The binder covers a stretch of β-strands and adjoining loops on a DUF4968 domain-containing protein from Chryseobacterium. Methionines and aromatic rings make parts of this surface greasy, while other parts are lined with asparagines, serines and charged side chains.

Target sequence: MKKILLILAVGLTMHSLSAQTKTFSYNMVQIVKNMNVTELATRKTKIVVNKTKNTISIIDSEFPTPYVFKIDSYCDITTPSINCMIRDTQNKLNFFSYNKNRLEIMDIAGDGTRYINIKP

The starting design is a helical minibinder of 91 residues: MLKKIKKAISGDSKVFSKLPNAEKLIKFLRKVAKFAEDNPDGDEDKLKEIIFRLNKLRFLAQDLIDDNNDDDDDDELEEELDSFDLDDFLQ

Folding the sequences together gives this model.
Amino acid sequence: MKKILLILAVGLTMHSLSAQTKTFSYNMVQIVKNMNVTELATRKTKIVVNKTKNTISIIDSEFPTPYVFKIDSYCDITTPSINCMIRDTQNKLNFFSYNKNRLEIMDIAGDGTRYINIKP
Amino acid sequence: MLKKIKKAISGDSKVFSKLPNAEKLIKFLRKVAKFAEDNPDGDEDKLKEIIFRLNKLRFLAQDLIDDNNDDDDDDELEEELDSFDLDDFLQ
């Protein structure tokens, strides 16, 4: 009994704490229309991927509440590059894409947002 | 998505000359365009996987266009192209 409980506790701790949530911070937002950047803004954004709640939350410094996407499929946050199918509040498919250079949230029409960090 | 794929195929050749395995990417995009033409009402799950893989390819290729790539990025693009056998998926 005790050995089984210890193995379960260690396993749950190792898996649930580090692999279920990933947070990104950016200081530049690029608005994209038809795959073209049409607007730039220097504002802070925090993006939280929560695999337990199955959500991706966009916490933009200019808005009082987060914008929340639902994770649809293919989302593996344990890799250096992350690609997920997500759904907006109207249940329309969008893409979440991340690597060391940028993070993008885009719909199928090529409209959306790119996030980067610029040096002061 | 189909219009953007067709534009990429017929677009600026300078962009494609900078991509490693550009020939593989063009062949892959042509196969996807043919699938979409043959299946206008297609299986939603298959279409979702195809558009997911296409966006992943677009995302990887953008680093090459932006000149932000390194050897690991080129390898990831090649792996993605090789890992998705469209002919097996469509059959």
């Amino acid at each position: 009994m005790k050995k089984i409980l210890l193995i379960l506790a260690v396993g749950l701790t190792m898996h649930s704490l580090s692999a279920q949530t990933k947070t990104f911070s950016y200081n530049m937002v690029q608005i994209v229309k038809n795959m073209n950047v049409t607007e730039l803004a220097t504002r802070k954004t925090k993006i939280v991927v929560n695999k337990t709640k199955n959500t991706i939350s966009i916490i933009d410094s200019e808005f009082p509440t987060p914008y929340v996407f639902k994770i649809d499929s293919y989302c593996d946050i344990t890799t250096p590059s992350i690609n997920c199918m997500i759904r907006d509040t109207q249940n329309k498919l969008n893409f979440f894409s991340y690597n060391k250079n940028r993070l993008e949230i885009m719909d199928i029409a090529g409209d959306g947002t790119r996030y980067i960090n610029i040096k002061p | 998505m189909l219009k953007k794929i067709k534009k990429a195929i017929s677009g600026d050749s300078k962009v494609f000359s900078k991509l490693p395995n550009a020939e593989k990417l063009i062949k892959f995009l042509r196969k996807v365009a043919k699938f979409a033409e043959d299946n206008p009402d297609g299986d939603e799950d298959k279409l979702k996987e195809i558009i997911f893989r296409l966006n992943k390819l677009r995302f990887l290729a953008q680093d090459l266009i932006d000149d932000n790539n390194d050897d690991d990025d080129d390898d990831e693009l090649e792996e993605e192209l090789d890992s998705f056998d469209l002919d097996d998926f469509l059959q």

Every structure here is a prediction, and every outcome is inferred from those predictions rather than measured. Each candidate is made by editing the running best, initially the starting design, which meets the target mainly through helix 3.

Q: What does F59A do in helix 3?

A: Predicted binding is sharply reduced. The binder's Phe59 lies across target Ser97, Tyr98, Asn99, Arg102 and Glu104, with a backbone hydrogen bond to Arg102. With alanine the binder cannot be placed reliably, suggesting that the ring's broad surface anchors it.

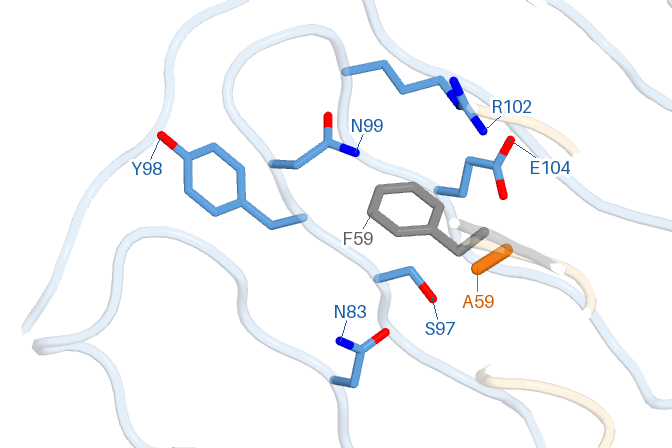
F59A beside target Ser97, Tyr98 and Arg102, with the old side chain gray, the new one orange and target residues blue. The close-ups each come from a single predicted structure, whose polar contacts are dashed; the text counts only contacts that most of the models share.

Q: How do S13E, K56P and Q62M fare together?

A: The modelled interface deteriorates badly, leaving no dependable placement. Binder Ser13 had no stable contact, while Lys56 rested against target Asn83 and Gln62 against target Arg102. A proline could disrupt helix 3, but the edits cannot be separated here.

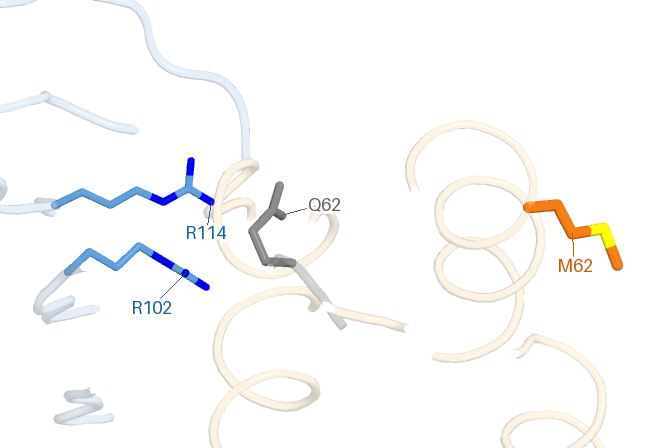
Q62M near target Arg102 and Arg114, with the candidate overlaid on the earlier pose.

Q: What about N55M in helix 3?

A: Predicted binding is essentially unchanged, so the edit is not kept. Binder Asn55 touches target Phe95 and hydrogen-bonds to Ser97. Methionine trades that bond for nonpolar contact with target Ile108, while binder Arg58 loses its salt bridge to target Glu104. Gains and losses may cancel.

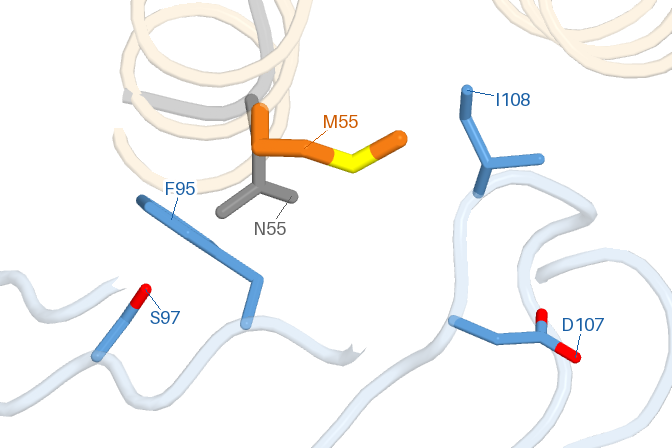
N55M among target Phe95, Ser97 and Ile108.

Q: What follows from A33R in helix 2?

A: It is predicted to be tolerated, but is not adopted. Arginine reaches target Ile108 from a position that had no lasting contact, with no evident benefit.

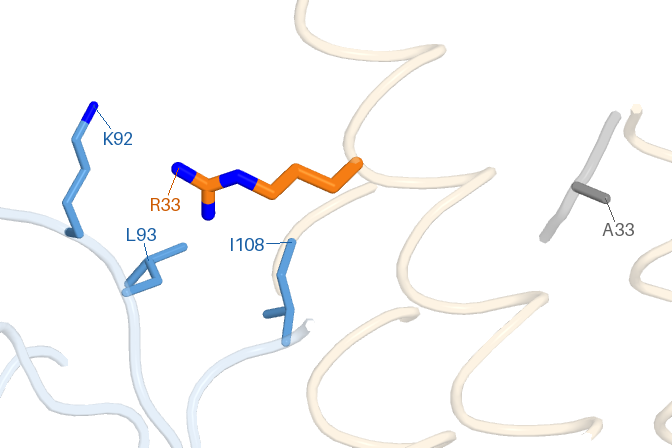
A33R near target Leu93 and Ile108, with the old binder overlaid on the new pose.

Q: How does K4Q combine with N55M?

A: The modelled interface is about as good as before, and the starting design stays. Binder Gln4, in helix 1, and Met55 both gain contact with target Ile108, but binder Ile51 leaves target Met85, and the salt bridge to target Glu104 goes again.

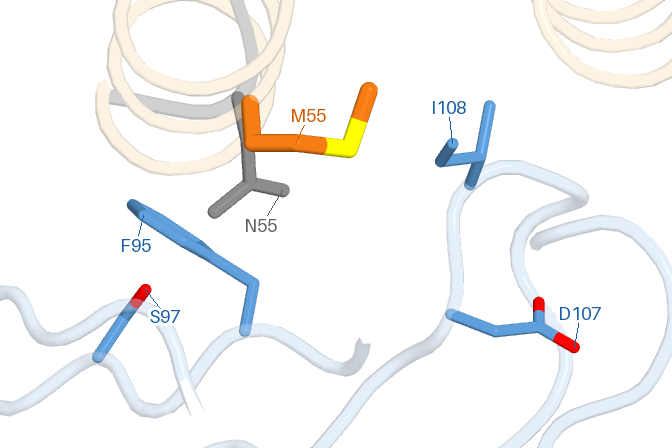
N55M in this candidate, near target Phe95, Asp107 and Ile108.

Q: What happens with D63M in helix 3?

A: Predicted binding is reduced. Binder Asp63 hydrogen-bonds to target Asn99 and Asn101 and pairs with the charge of Arg102. Methionine touches both asparagines but cannot replace those polar links, and binder Phe59 also loses its backbone hydrogen bond.

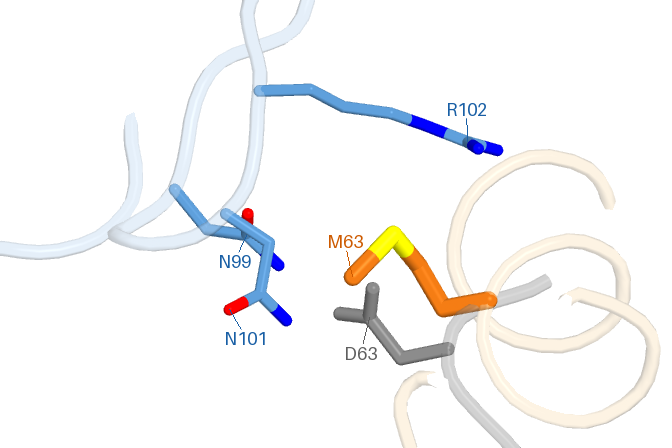
D63M facing target Asn99, Asn101 and Arg102.

Q: How does F59D compare with the running best?

A: It is predicted to be severely damaging, and no reliable complex emerges. Aspartate removes the ring that covered target Ser97 through Asn99, and would bring a negative charge near target Glu104.

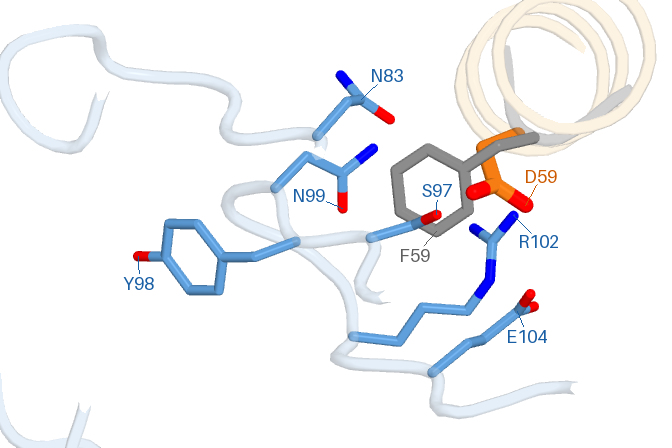
F59D overlaid on the earlier pose, near target Ser97, Arg102 and Glu104.

Q: What do I51V, N55I and F59D do as a set?

A: Predicted binding falls steeply, and the binder's position becomes uncertain. Its Ile51 had met target Met85, and its Asn55 target Phe95 and Ser97. F59D alone is enough for such a loss, and the two branched side chains do not rescue it.

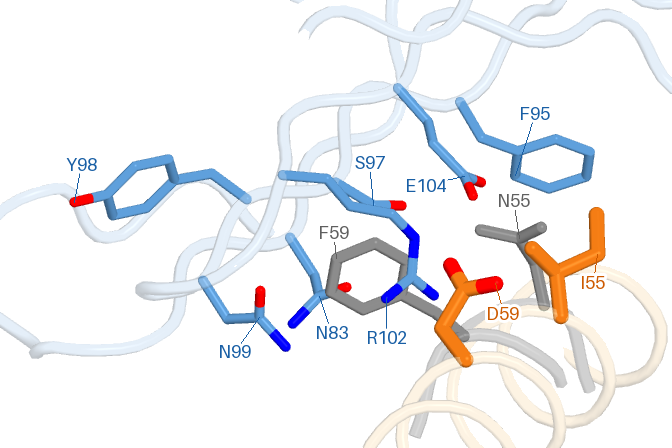
F59D and N55I overlaid on the earlier pose, near target Phe95, Ser97 and Arg102.

Q: What is the effect of D45E in helix 3?

A: Predicted binding is about the same, and the edit is left behind. Binder Asp45 had no regular partner on the target, and the longer glutamate only grazes target Tyr74.

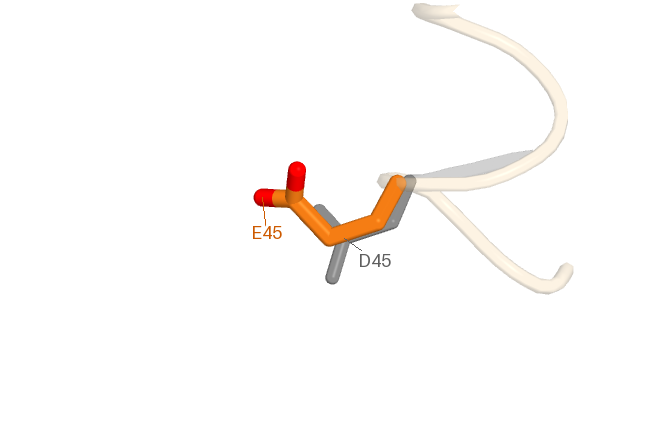
D45E, with no target residue near enough to draw.

Q: How does F59S fare?

A: The modelled interface deteriorates drastically, with no trustworthy placement. Serine, like alanine and aspartate, is too small to span the patch around target Tyr98 and Arg102. Lost ring packing is therefore a likelier common cause than charge.

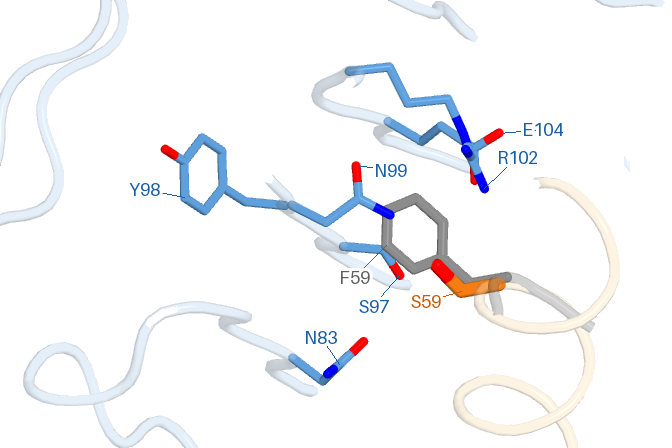
F59S beside target Tyr98, Asn99 and Arg102.

Q: What does N55Q do?

A: It is predicted to be tolerated and is not retained. Glutamine stays against target Phe95 but drops the hydrogen bond to Ser97, which appears dispensable, as it did with methionine.

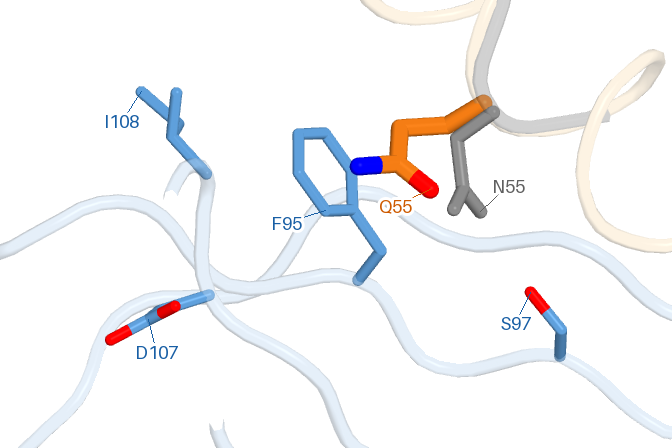
N55Q next to target Phe95 and Ser97.

Q: What comes of K4Q, N55M and D74M together?

A: Predicted binding is improved, and this candidate becomes the running best. The binder shifts, seating Met55 against target Phe95, Met106 and Ile108, while its Gln4 brushes Ile108 and its Glu49 hydrogen-bonds to target Tyr74. Only D74M distinguishes this from the earlier neutral pair. Yet binder position 74, in helix 4, has no stable target contact before or after, so the contacts do not explain its role.

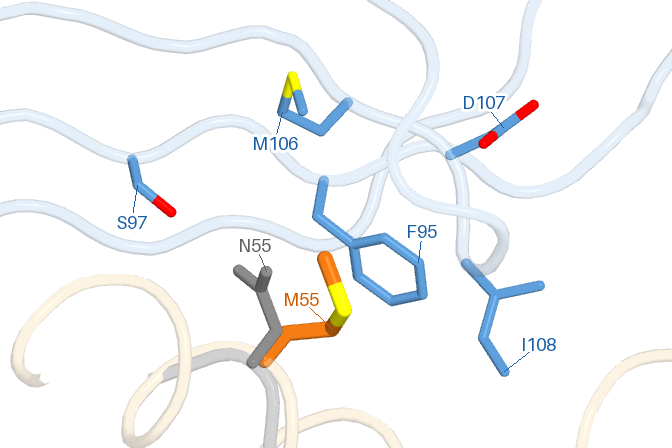
N55M among target Phe95, Met106 and Ile108.

Q: What do F52E and Q62E do in helix 3?

A: The pair is predicted to be strongly damaging. Binder Phe52 lay against target Tyr74, Asn83, Cys84 and Met85, whereas glutamate meets Met85 and Phe95. Binder Glu62 turns glutamine's contacts with target Arg102 and Arg114 into salt bridges, but sits near the like charge of Glu104. Putting a charge on a greasy patch is a plausible cost, though neither edit is tested alone.

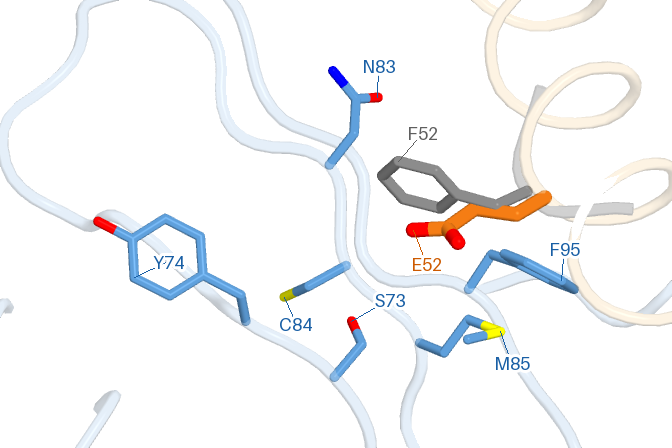
F52E beside target Tyr74, Met85 and Phe95.

Q: How does D63M behave on this running best?

A: Predicted binding is greatly reduced. Methionine only skims target Asn99 and Arg102, giving up aspartate's hydrogen bonds and salt bridge. Binder Phe59 loses its backbone bond and binder Glu49 leaves target Tyr74. New salt bridges, including binder Asp66 to target Arg102, apparently cannot compensate.

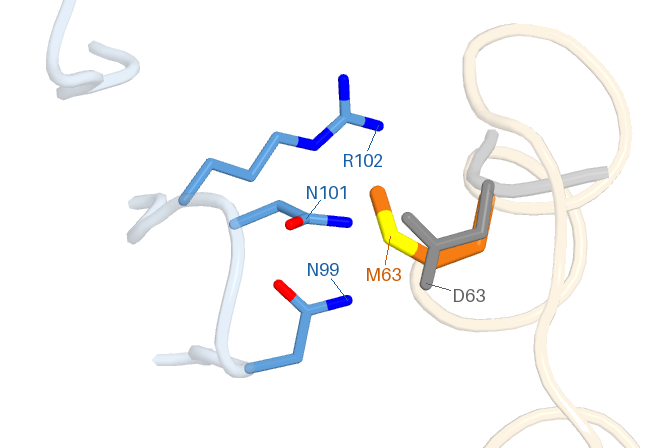
D63M near target Asn99, Asn101 and Arg102.

Q: What about K48R with R58E, both in helix 3?

A: The modelled interface deteriorates markedly. Binder Lys48 paired with target Asp72, whereas arginine lies against Met85, near the positive Arg87. Binder Glu58 still touches target Met35 but loses arginine's hydrogen bond to the backbone of target Ile108. Either edit, or both, could be responsible.

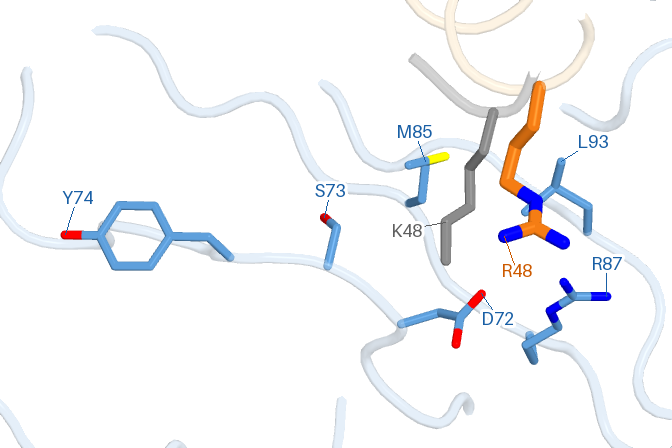
K48R among target Asp72, Met85 and Arg87.

Q: What does G11A do in helix 1?

A: It is predicted to be advantageous and is carried forward. Glycine had no lasting contact, while alanine lightly meets target Met35, Ile108, Ala109 and Gly110. Binder Val15 also settles against target Met35. The added methyl may improve the fit, and alanine generally stabilizes a helix better than glycine.

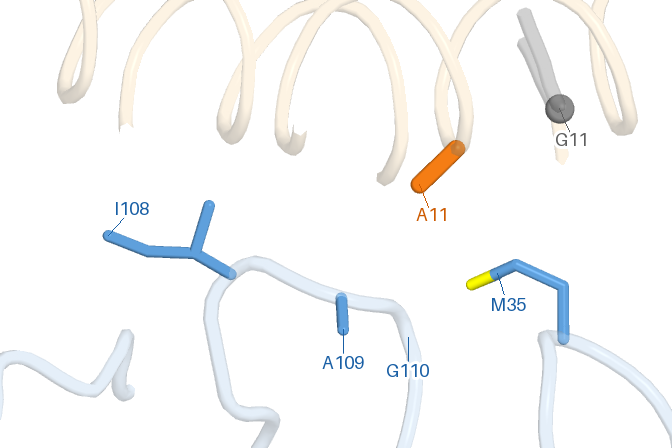
G11A beside target Met35, Ile108, Ala109 and Gly110.

Q: How do K7E and L64A fare together?

A: The modelled interface improves, and both edits join the running best. In helix 1, Glu7 grazes target Ala109 as well as the Ile108 that lysine brushed. Binder position 64, in helix 3, has no stable target contact either way. A new salt bridge from binder Asp66 to target Arg102 may help, but neither edit can be credited alone.

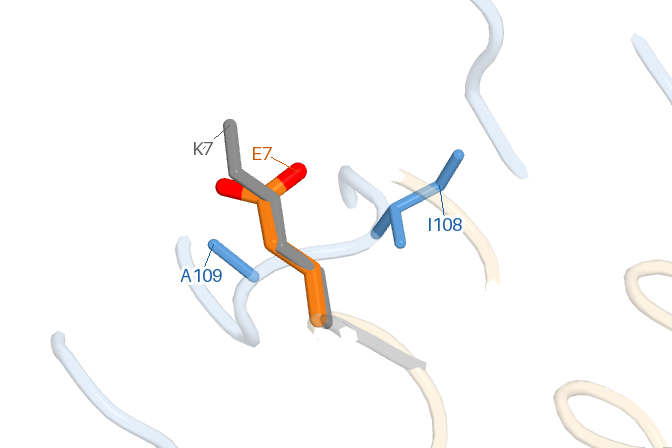
K7E near target Ile108 and Ala109.

Q: What does D63M do with these edits in place?

A: Predicted binding is roughly unchanged, so the binder keeps Asp63. Methionine rests against target Asn99 and Arg102 in place of aspartate's polar bonds. Unlike in both earlier cases, binder Phe59 retains its backbone hydrogen bond, which may be why the swap is tolerated here.

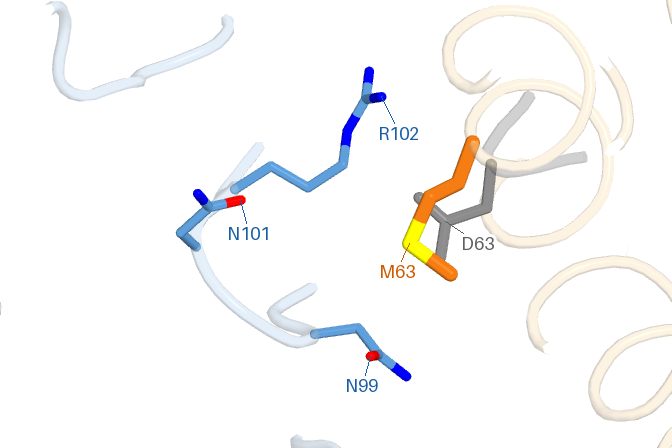
D63M alongside target Asn99, Asn101 and Arg102.

The overall best design carries K4Q, K7E, G11A, N55M, L64A and D74M. Its interface is modelled with confidence, and predicted binding is greatly improved over the start.

Final sequence: MLKQIKEAISADSKVFSKLPNAEKLIKFLRKVAKFAEDNPDGDEDKLKEIIFRLMKLRFLAQDAIDDNNDDDDMDELEEELDSFDLDDFLQ

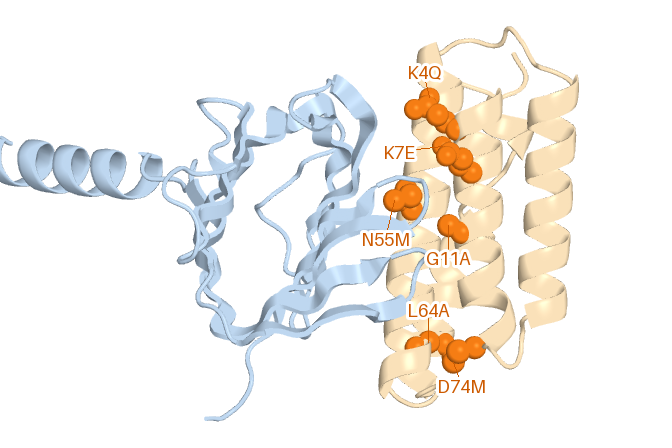
The final complex, with the target pale blue, the binder pale orange and side chains that differ from the start as orange spheres.

For this target, the predictions favor an interface carried by binder helix 3. The clearest preference is for the ring of Phe59, lying over target Ser97 through Asn99 and Arg102. Binder Phe52 suits the patch around target Tyr74, Met85 and Phe95. Binder position 55 is more permissive, though methionine can reach target Met106 and Ile108. Helix 1 lends support, with alanine favored over glycine at position 11, binder Val15 against target Met35 and binder Gln4 against target Ile108.

Around that core, the favored design pairs its Lys48 with target Asp72, its Arg58 with the backbone of target Asp107 and Ile108, its Gln62 with target Arg114, and its Asp63 and Asp66 with target Arg102. Aspartate is the safer choice at binder position 63, where methionine is at best neutral. The predictions argue against small side chains at binder position 59. Less certainly, since these edits came in groups, they also disfavor proline within helix 3, arginine at 48, and glutamate at 52, 58 or 62.